Variants of an antibody Fv against a DUF4222 domain-containing protein

An arginine in a loop marked the site on the target, a DUF4222 domain-containing protein from Enterobacterales. The site also included loop leucines and charged residues from helix and strand. All structures and outcomes were computed, and none was tested by experiment.

Target sequence: MSKLTAKQFNDKYLVGHTFIYQRSRFLRGGPTVRTLGRAKDEGERTIVEIDIHPYYIDIDTLNC

Starting Fv: VH: QVQLVQSGAEVKKPGSSVKVSCKASGYTFTDSYMHWVRQAPGQGLEWIGVIVPASGTTAYNQKFKGRATITADKSTSTAYMELSSLRSEDTAVYYCARLSSDDFDSPMVLDVWGQGTLVTVSS VL: QIQLTQSPSSLSASVGDRVTITCSASSSVYYMYWYQQKPGKAPKAWIYKNSNLASGVPSRFSGSGSGTDYTLTISSLQPEDFATYYCQQQDDRYYTFGGGTKVEIK

Here is the predicted structure of the unmutated complex.
């Protein structure tokens, strides 16, 4: 799956949308989280605020 | 000068529909979400729904789901809210409002409001 | 949808008084927002993300709270603070407003 830009992510998902946060690339699953703001492209990463630690994460760690 | 200009006041009969327009200027229409909020006379603010103009993605207050339809026309930078099966309790001022800045540090507030459109539903 | 209950629904206070408005949420809210509305006008963003003052808001205003209980405080009420104040949340992608608190000057 190709990586979304911040704009593509923000156009697709309203703020407050629920995701599964995959903390580890080696372990499946993770906690349910909500986004708290709009995503932003920052260099090679696209960052969004979520409601649990570490609070600012790459959208690539989020699964539907 | 960011500005939201709404269509004029309307008087409607019960059971009919109303469609309120909201023309945006002074910013890139597809970069911000557009919300609709109403206020009945002497009452509080009531959120109706939101649209992402770039994609047409919407969400609605469940109270209005099935009766409210929010759309956007990117070519004219105009959002619309249509409310069907009108009742007297739908008498209110209807506002469009823009969600602030799309940057990472956005306040996430409704920072620009239209002037409001009075919709009166009377028999 | 998270529901917000404001208290009191209205109050009267004198110029110089400390005024506190409360907002209780039906479930935990990460960020609370506050709007000021004067009669005949559209609302204005007043406090965002719990405690940040919107541009142009006097420093006598403050926001505090976490979880389900939030407050807006006016340290020394001024005549121009006569308005209705609404709390608002958007944690669950629904924009829920509280019922409002009308502040009147004695």
């Amino acid at each position: 799956m190709s990586k979304l830009t911040a704009k593509q992510f923000n156009d697709k998902y309203l703020v407050g949308h629920t995701f599964i946060y995959q903390r580890s690339r080696f372990l499946r699953g993770g906690p349910t989280v909500r986004t708290l703001g709009r995503a932003k492209d920052e260099g090679e990463r696209t960052i969004v605020e979520i409601d649990i630690h570490p609070y600012y994460i790459d959208i690539d760690t989020l699964n539907c | 000068q960011v500005q939201l200009v709404q269509s004029g006041a309307e008087v409607k009969k019960p059971g009919s529909s109303v469609k309120v327009s909201c023309k945006a200027s002074g910013y890139t229409f597809t970069d911000s979400y557009m919300h609709w909020v109403r206020q009945a006379p002497g009452q509080g603010l009531e959120w109706i729904g939101v649209i992402v103009p770039a994609s047409g993605t919407t969400a609605y207050n469940q109270k209005f789901k099935g009766r409210a339809t929010i759309t956007a026309d990117k070519s004219t930078s105009t959002a619309y809210m249509e409310l069907s099966s009108l009742r007297s309790e739908d008498t209110a001022v209807y506002y469009c409002a823009r969600l602030s800045s799309d940057d990472f540090d956005s306040p996430m507030v409704l920072d620009v409001w239209g002037q409001g459109t009075l919709v009166t539903v009377s028999s | 949808q998270i529901q917000l209950t404001q208290s009191p629904s209205s109050l009267s206070a004198s110029v110089g008084d400390r005024v506190t408005i409360t907002c209780s949420a039906s479930s935990s809210v990460y960020y609370m927002y506050w709007y000021q509305q004067k009669p005949g006008k559209a609302p204005k963003a007043w406090i965002y993300k719990n405690s940040n003052l919107a541009s142009g808001v006097p420093s006598r205003f403050s926001g505090s709270g976490s979880g389900t209980d939030y407050t807006l405080t006016i340290s020394s009420l001024q005549p121009e603070d006569f308005a209705t104040y609404y709390c608002q949340q958007q944690d669950d992608r629904y924009y829920t407003f509280g019922g409002g608190t009308k502040v009147e000057i004695k």

Binder residues carry the prefix VH or VL, and target residues carry none. Numbering is sequential along each chain and follows no antibody scheme. In the starting model, CDR-H2 lay against D11 and L14, VH Y33 and VH M108 met the arginine, R38, and CDR-L1 covered L36. Each variant was made from and compared with the best design so far, called the working design.

VH T57M replaced a CDR-H2 threonine that touched L14 and hydrogen-bonded to the D11 backbone. The edit was predicted to be tolerated, without gain, and was not kept. Methionine lay along K12, Y13 and L14, so broader packing may have offset the lost bond.

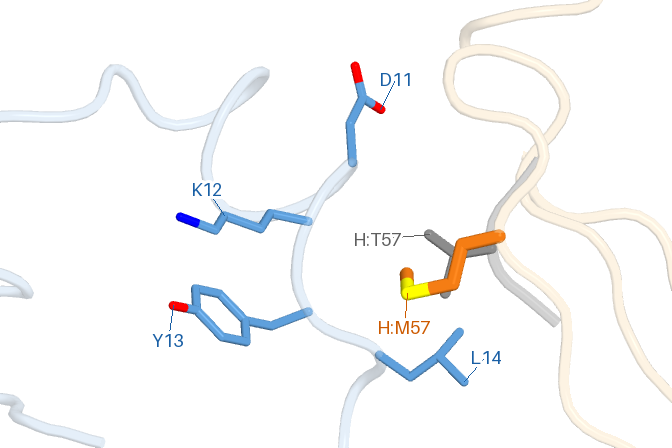
VH T57M is shown with the old side chain in gray, the new one in orange, and target D11, K12, Y13 and L14 in blue. The close-ups each come from a single predicted structure, whose polar contacts are dashed; the text counts only contacts that most of the models share.

VL Y31F removed the hydroxyl from a CDR-L1 tyrosine that rested on L36 and hydrogen-bonded to E49. Computed binding went down, and tyrosine stayed. The variant could not be placed reliably, but phenylalanine cannot donate a hydrogen bond to a carboxylate, which suggested that the E49 bond mattered.

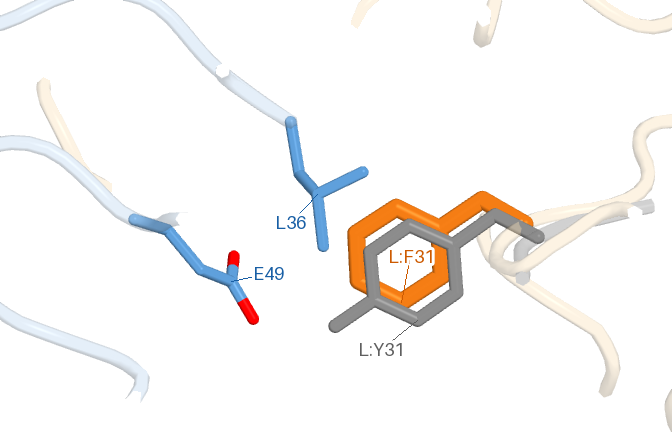
VL Y31F is shown with target L36 and E49.

VH S55P was paired with VL D91Q. The CDR-H2 serine had touched D11 and hydrogen-bonded to its backbone, while the CDR-L3 aspartate had grazed G16, R34 and L36. The pair was expected to reduce affinity and was dropped. No dependable pose emerged. Proline lacks a hydrogen-bond donor and glutamine lacks a charge to attract R34, so either edit could have been responsible.

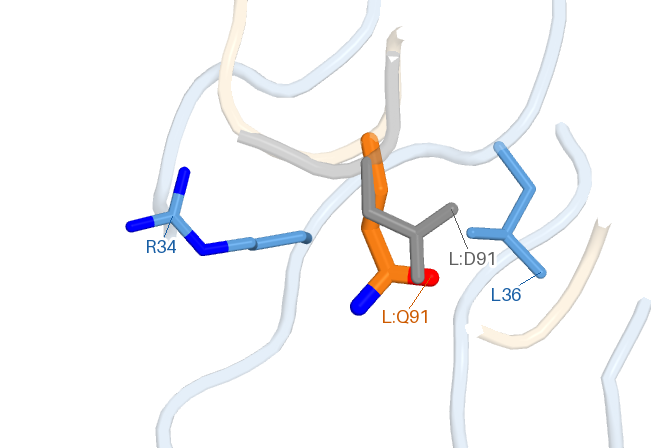
VL D91Q is shown with target R34 and L36.

VH V52Y put an aromatic ring in place of a CDR-H2 valine that sat against D11 and L14. The modelled interface deteriorated sharply, and the edit was rejected. The new contacts were uncertain, but the ring was probably too large for the space.

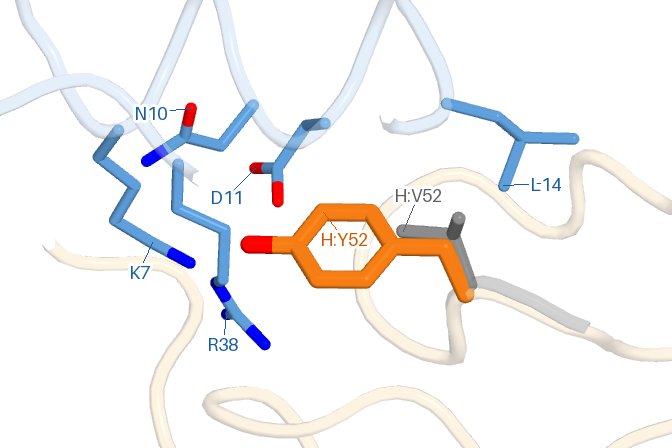
VH V52Y is laid onto the earlier design's pose, with target K7, N10, D11, L14 and R38.

VH T57Q and VL Y31R together changed the threonine beside D11 and L14 and the tyrosine on L36 and E49. This variant was predicted to be severely damaging and was discarded. It yielded no trustworthy pose. Although arginine could in principle pair with E49, losing the ring on L36 was a plausible cost, which could not be separated from any effect of the glutamine.

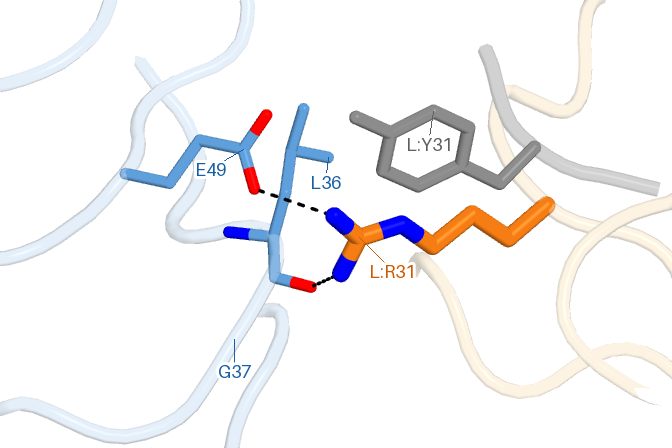
VL Y31R is shown with target L36, G37 and E49.

VL Y31T exchanged the same tyrosine, the partner of L36 and E49, for a small hydroxyl-bearing residue. Computed binding fell steeply, and the working design stood. The geometry was unresolved, but threonine was probably too short to supply either contact. The milder loss with phenylalanine suggested that the ring contributed as well as the hydroxyl.

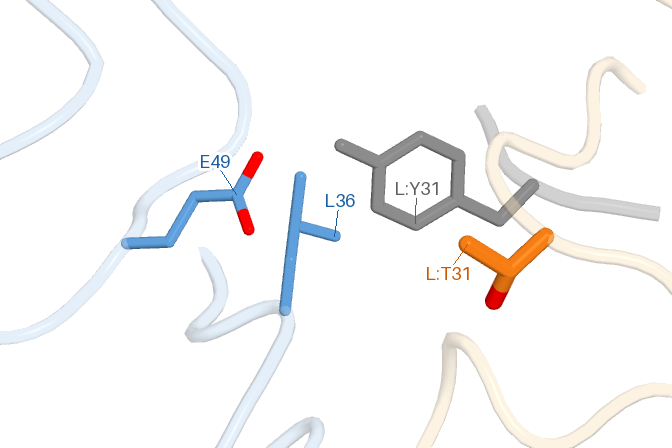
VL Y31T is shown with target L36 and E49.

VH D102E and VL Y30F altered a CDR-H3 aspartate at the fringe of R38 and a CDR-L1 tyrosine lying on L36. Predicted affinity was essentially unchanged, and the pair was not adopted. The glutamate found no lasting partner, while phenylalanine met L36 and Y55, apparently preserving the ring's packing role.

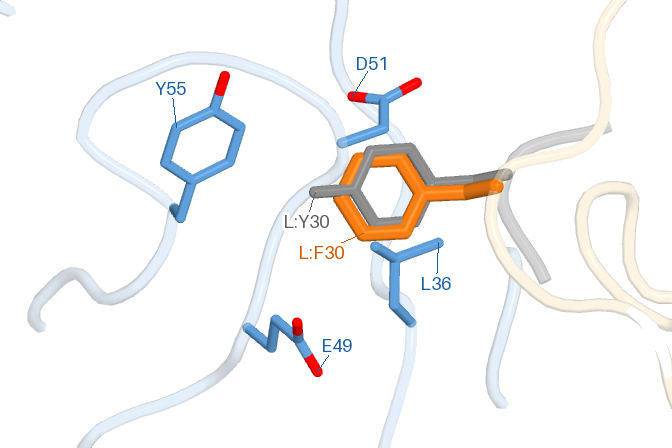
VL Y30F is shown with target L36, E49, D51 and Y55.

VL D92G removed a CDR-L3 side chain that only brushed G16 and R34. The modelled interface improved, and this variant became the working design. Glycine itself made only faint contact with V15, G16 and R34. Elsewhere, VH Y33 gained packing on N10 and a hydrogen bond to R38, and VL Y30 bonded to the D51 backbone, although VH S55 lost its packing against D11. Glycine's flexibility may have let the Fv settle differently.

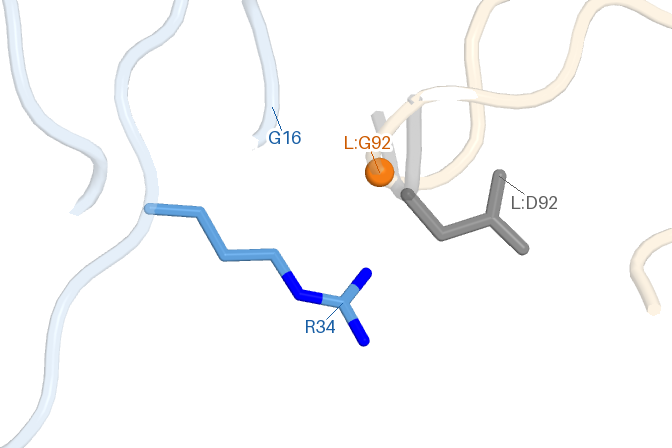
VL D92G is shown with target G16 and R34.

VH V52I added a carbon to the valine against D11 and L14. The edit was expected to enhance affinity and was carried forward. Isoleucine kept those contacts and reached Y13, although VL Y30 lost its hold on D51 and the VH T30 backbone lost a bond to K7. A modestly larger aliphatic group probably filled space that could not accommodate tyrosine.

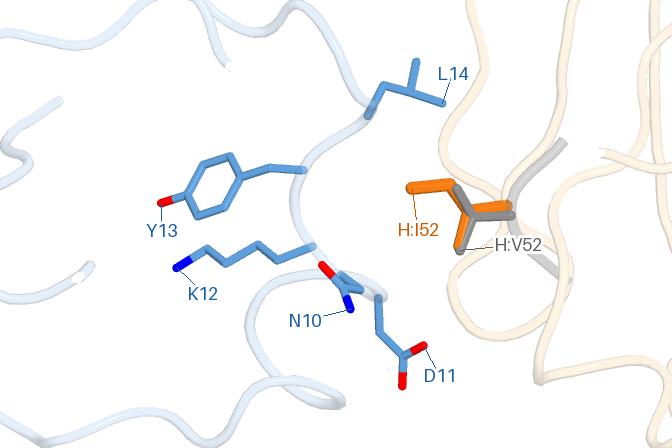
VH V52I is shown with target N10, D11, K12, Y13 and L14.

VL Y30M substituted a flexible side chain for the ring that now touched L36 and Y55. Computed binding held level, so the edit was left out. Methionine contacted L36 and D51, suggesting that hydrophobic cover here did not require a ring.

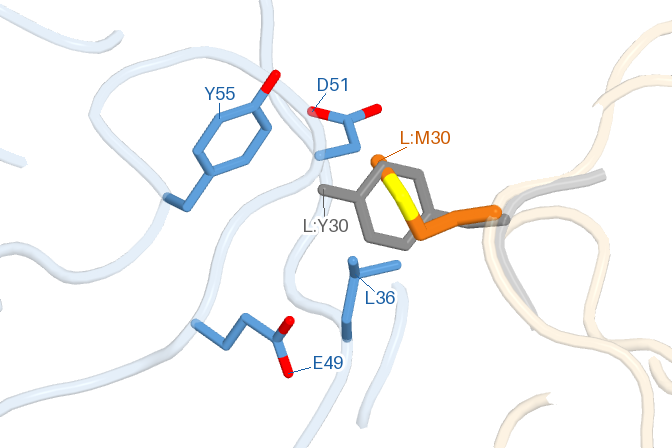
VL Y30M is shown with target L36, E49, D51 and Y55.

VH T58L changed a CDR-H2 threonine in marginal contact with L14. It was predicted to be neutral and was not retained. Leucine remained just as peripheral, which probably explained the result, even though VH T57 gained a hydrogen bond to the K12 backbone.

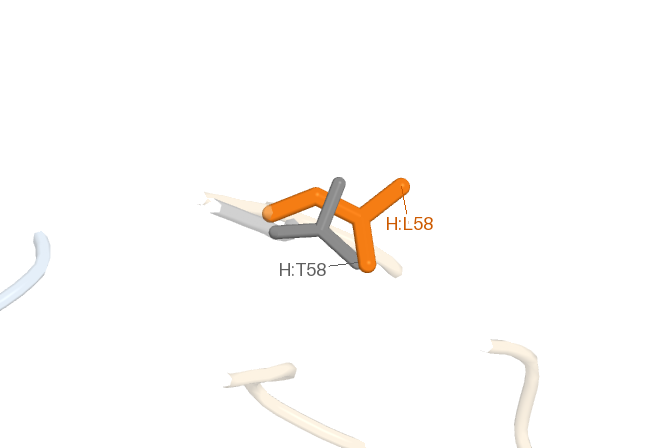
VH T58L is shown with no target residue near enough to be drawn.

VH M108E was combined with VL Y30F. The CDR-H3 methionine had lain against V15, G37 and R38, and the tyrosine against L36 and Y55. The combination was predicted to be advantageous, and both edits entered the working design. Glutamate touched G37, formed a salt bridge with R38 and hydrogen-bonded to its backbone, while phenylalanine contacted L36, D51 and Y55. R38 gained packing from VH L99 and a bond to the VH S100 backbone but lost its bonds to VH D31 and VH Y33. VH T30 regained K7, and VH I52 left Y13. Charge pairing with R38 was a plausible reason for the gain, but neither edit was tested alone.

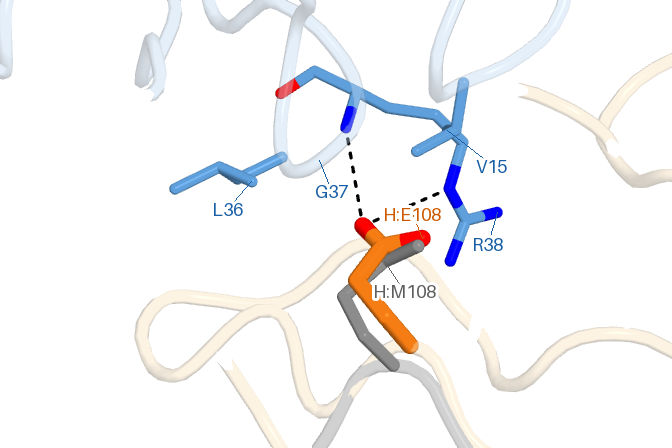
VH M108E is shown with target V15, L36, G37 and R38.

VH I52R placed a positive charge where isoleucine contacted D11 and L14. The modelled interface deteriorated, so isoleucine was retained. Arginine touched N10 and formed a salt bridge with D11, but sat close to the like charge of K7. L14 lost contact with both this position and VH V50, and VH Y33 lost its bond to the Y13 backbone. Repulsion and lost hydrophobic packing probably outweighed the new contacts.

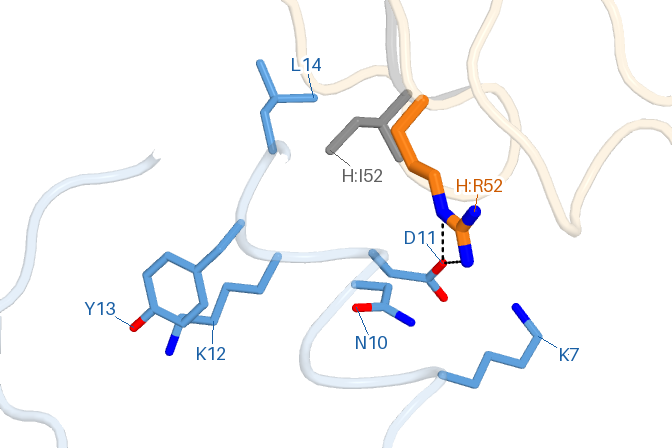
VH I52R is shown with target K7, N10, D11, K12, Y13 and L14.

VH S55D replaced the serine bonded to the D11 backbone with an acid. Computed binding went down, and the edit was set aside. Aspartate touched D11 without making that bond. It probably suffered from lacking a donor and from bringing negative charge beside an acidic residue.

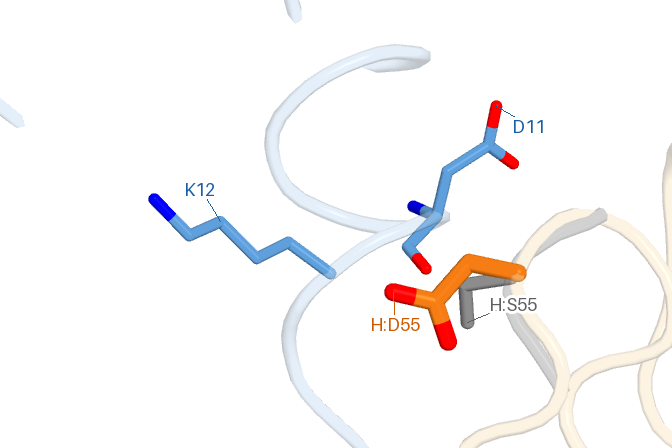
VH S55D is shown with target D11 and K12.

VL Y31H and VL D91I changed the tyrosine on L36 and E49 and an aspartate that by now formed a salt bridge with R34. Together they were expected to reduce affinity greatly, and neither was kept. Histidine preserved the E49 bond but no longer covered L36, isoleucine scarcely reached R34, and VL R93 lost contact with H17. The missing packing and the missing salt bridge may both have contributed.

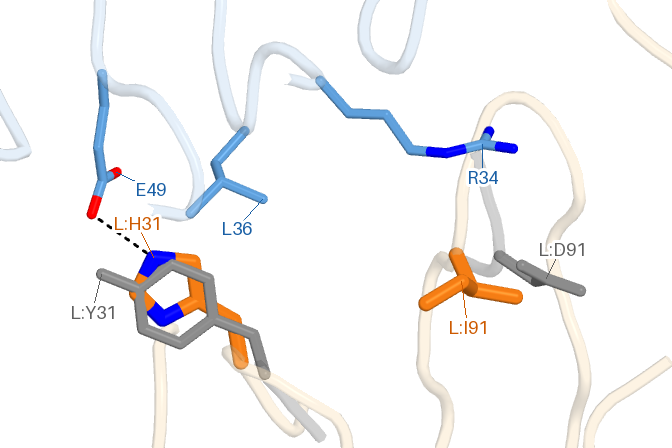
VL Y31H and VL D91I are shown with target R34, L36 and E49.

VH T57N put an amide in place of the threonine resting on L14. The modelled interface neither improved nor deteriorated appreciably, and threonine stayed. Asparagine traded the L14 contact for a hydrogen bond to the K12 backbone, apparently an even exchange.

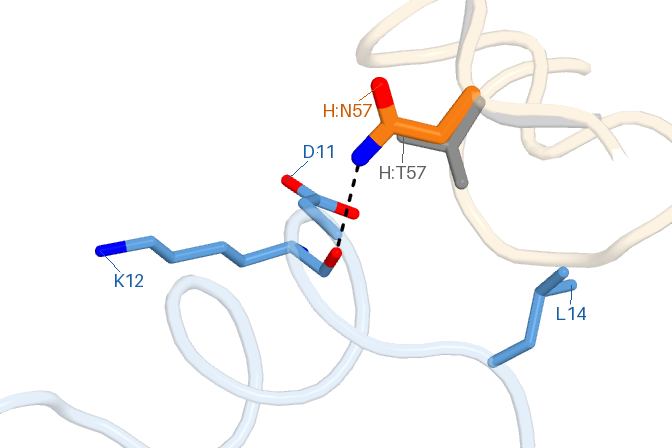
VH T57N is shown with target D11, K12 and L14.

The best design overall carried VH V52I, VH M108E, VL Y30F and VL D92G. Its computed binding was far better than that of the starting Fv, and its interface was modelled with confidence.

Final Fv: VH: QVQLVQSGAEVKKPGSSVKVSCKASGYTFTDSYMHWVRQAPGQGLEWIGVIIPASGTTAYNQKFKGRATITADKSTSTAYMELSSLRSEDTAVYYCARLSSDDFDSPEVLDVWGQGTLVTVSS VL: QIQLTQSPSSLSASVGDRVTITCSASSSVFYMYWYQQKPGKAPKAWIYKNSNLASGVPSRFSGSGSGTDYTLTISSLQPEDFATYYCQQQDGRYYTFGGGTKVEIK

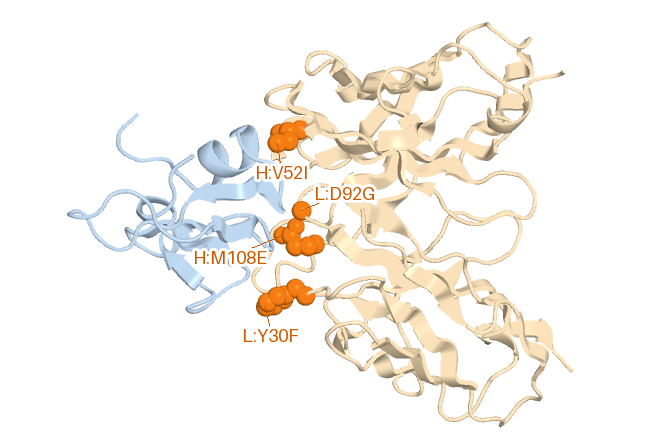
The whole final complex is shown with the target in pale blue, the binder in pale orange and the side chains that differ from the start as orange spheres.

The predictions favored hydrophobic cover for L14 and L36, surrounded by partners for the target's charges. Near L14 and D11, this meant a medium aliphatic residue, VH I52, supported by VH V50 and VH Y33, and a small hydrogen-bond donor, VH S55. At L36 it meant VL Y31, whose ring packed while its hydroxyl reached E49, beside a more permissive hydrophobic position, VL F30. Acidic side chains met the basic ones: VH E108 paired with R38, VH D31 with K7, VH D102 with K40 and VL D91 with R34. VL K49 complemented E49. Glycine was preferred to aspartate at VL position 92, whereas single edits at VH positions 57 and 58 made little difference. The models argued against a bulky aromatic or positive residue at VH position 52, an acid at VH position 55, and giving up either the ring or the hydroxyl of VL Y31.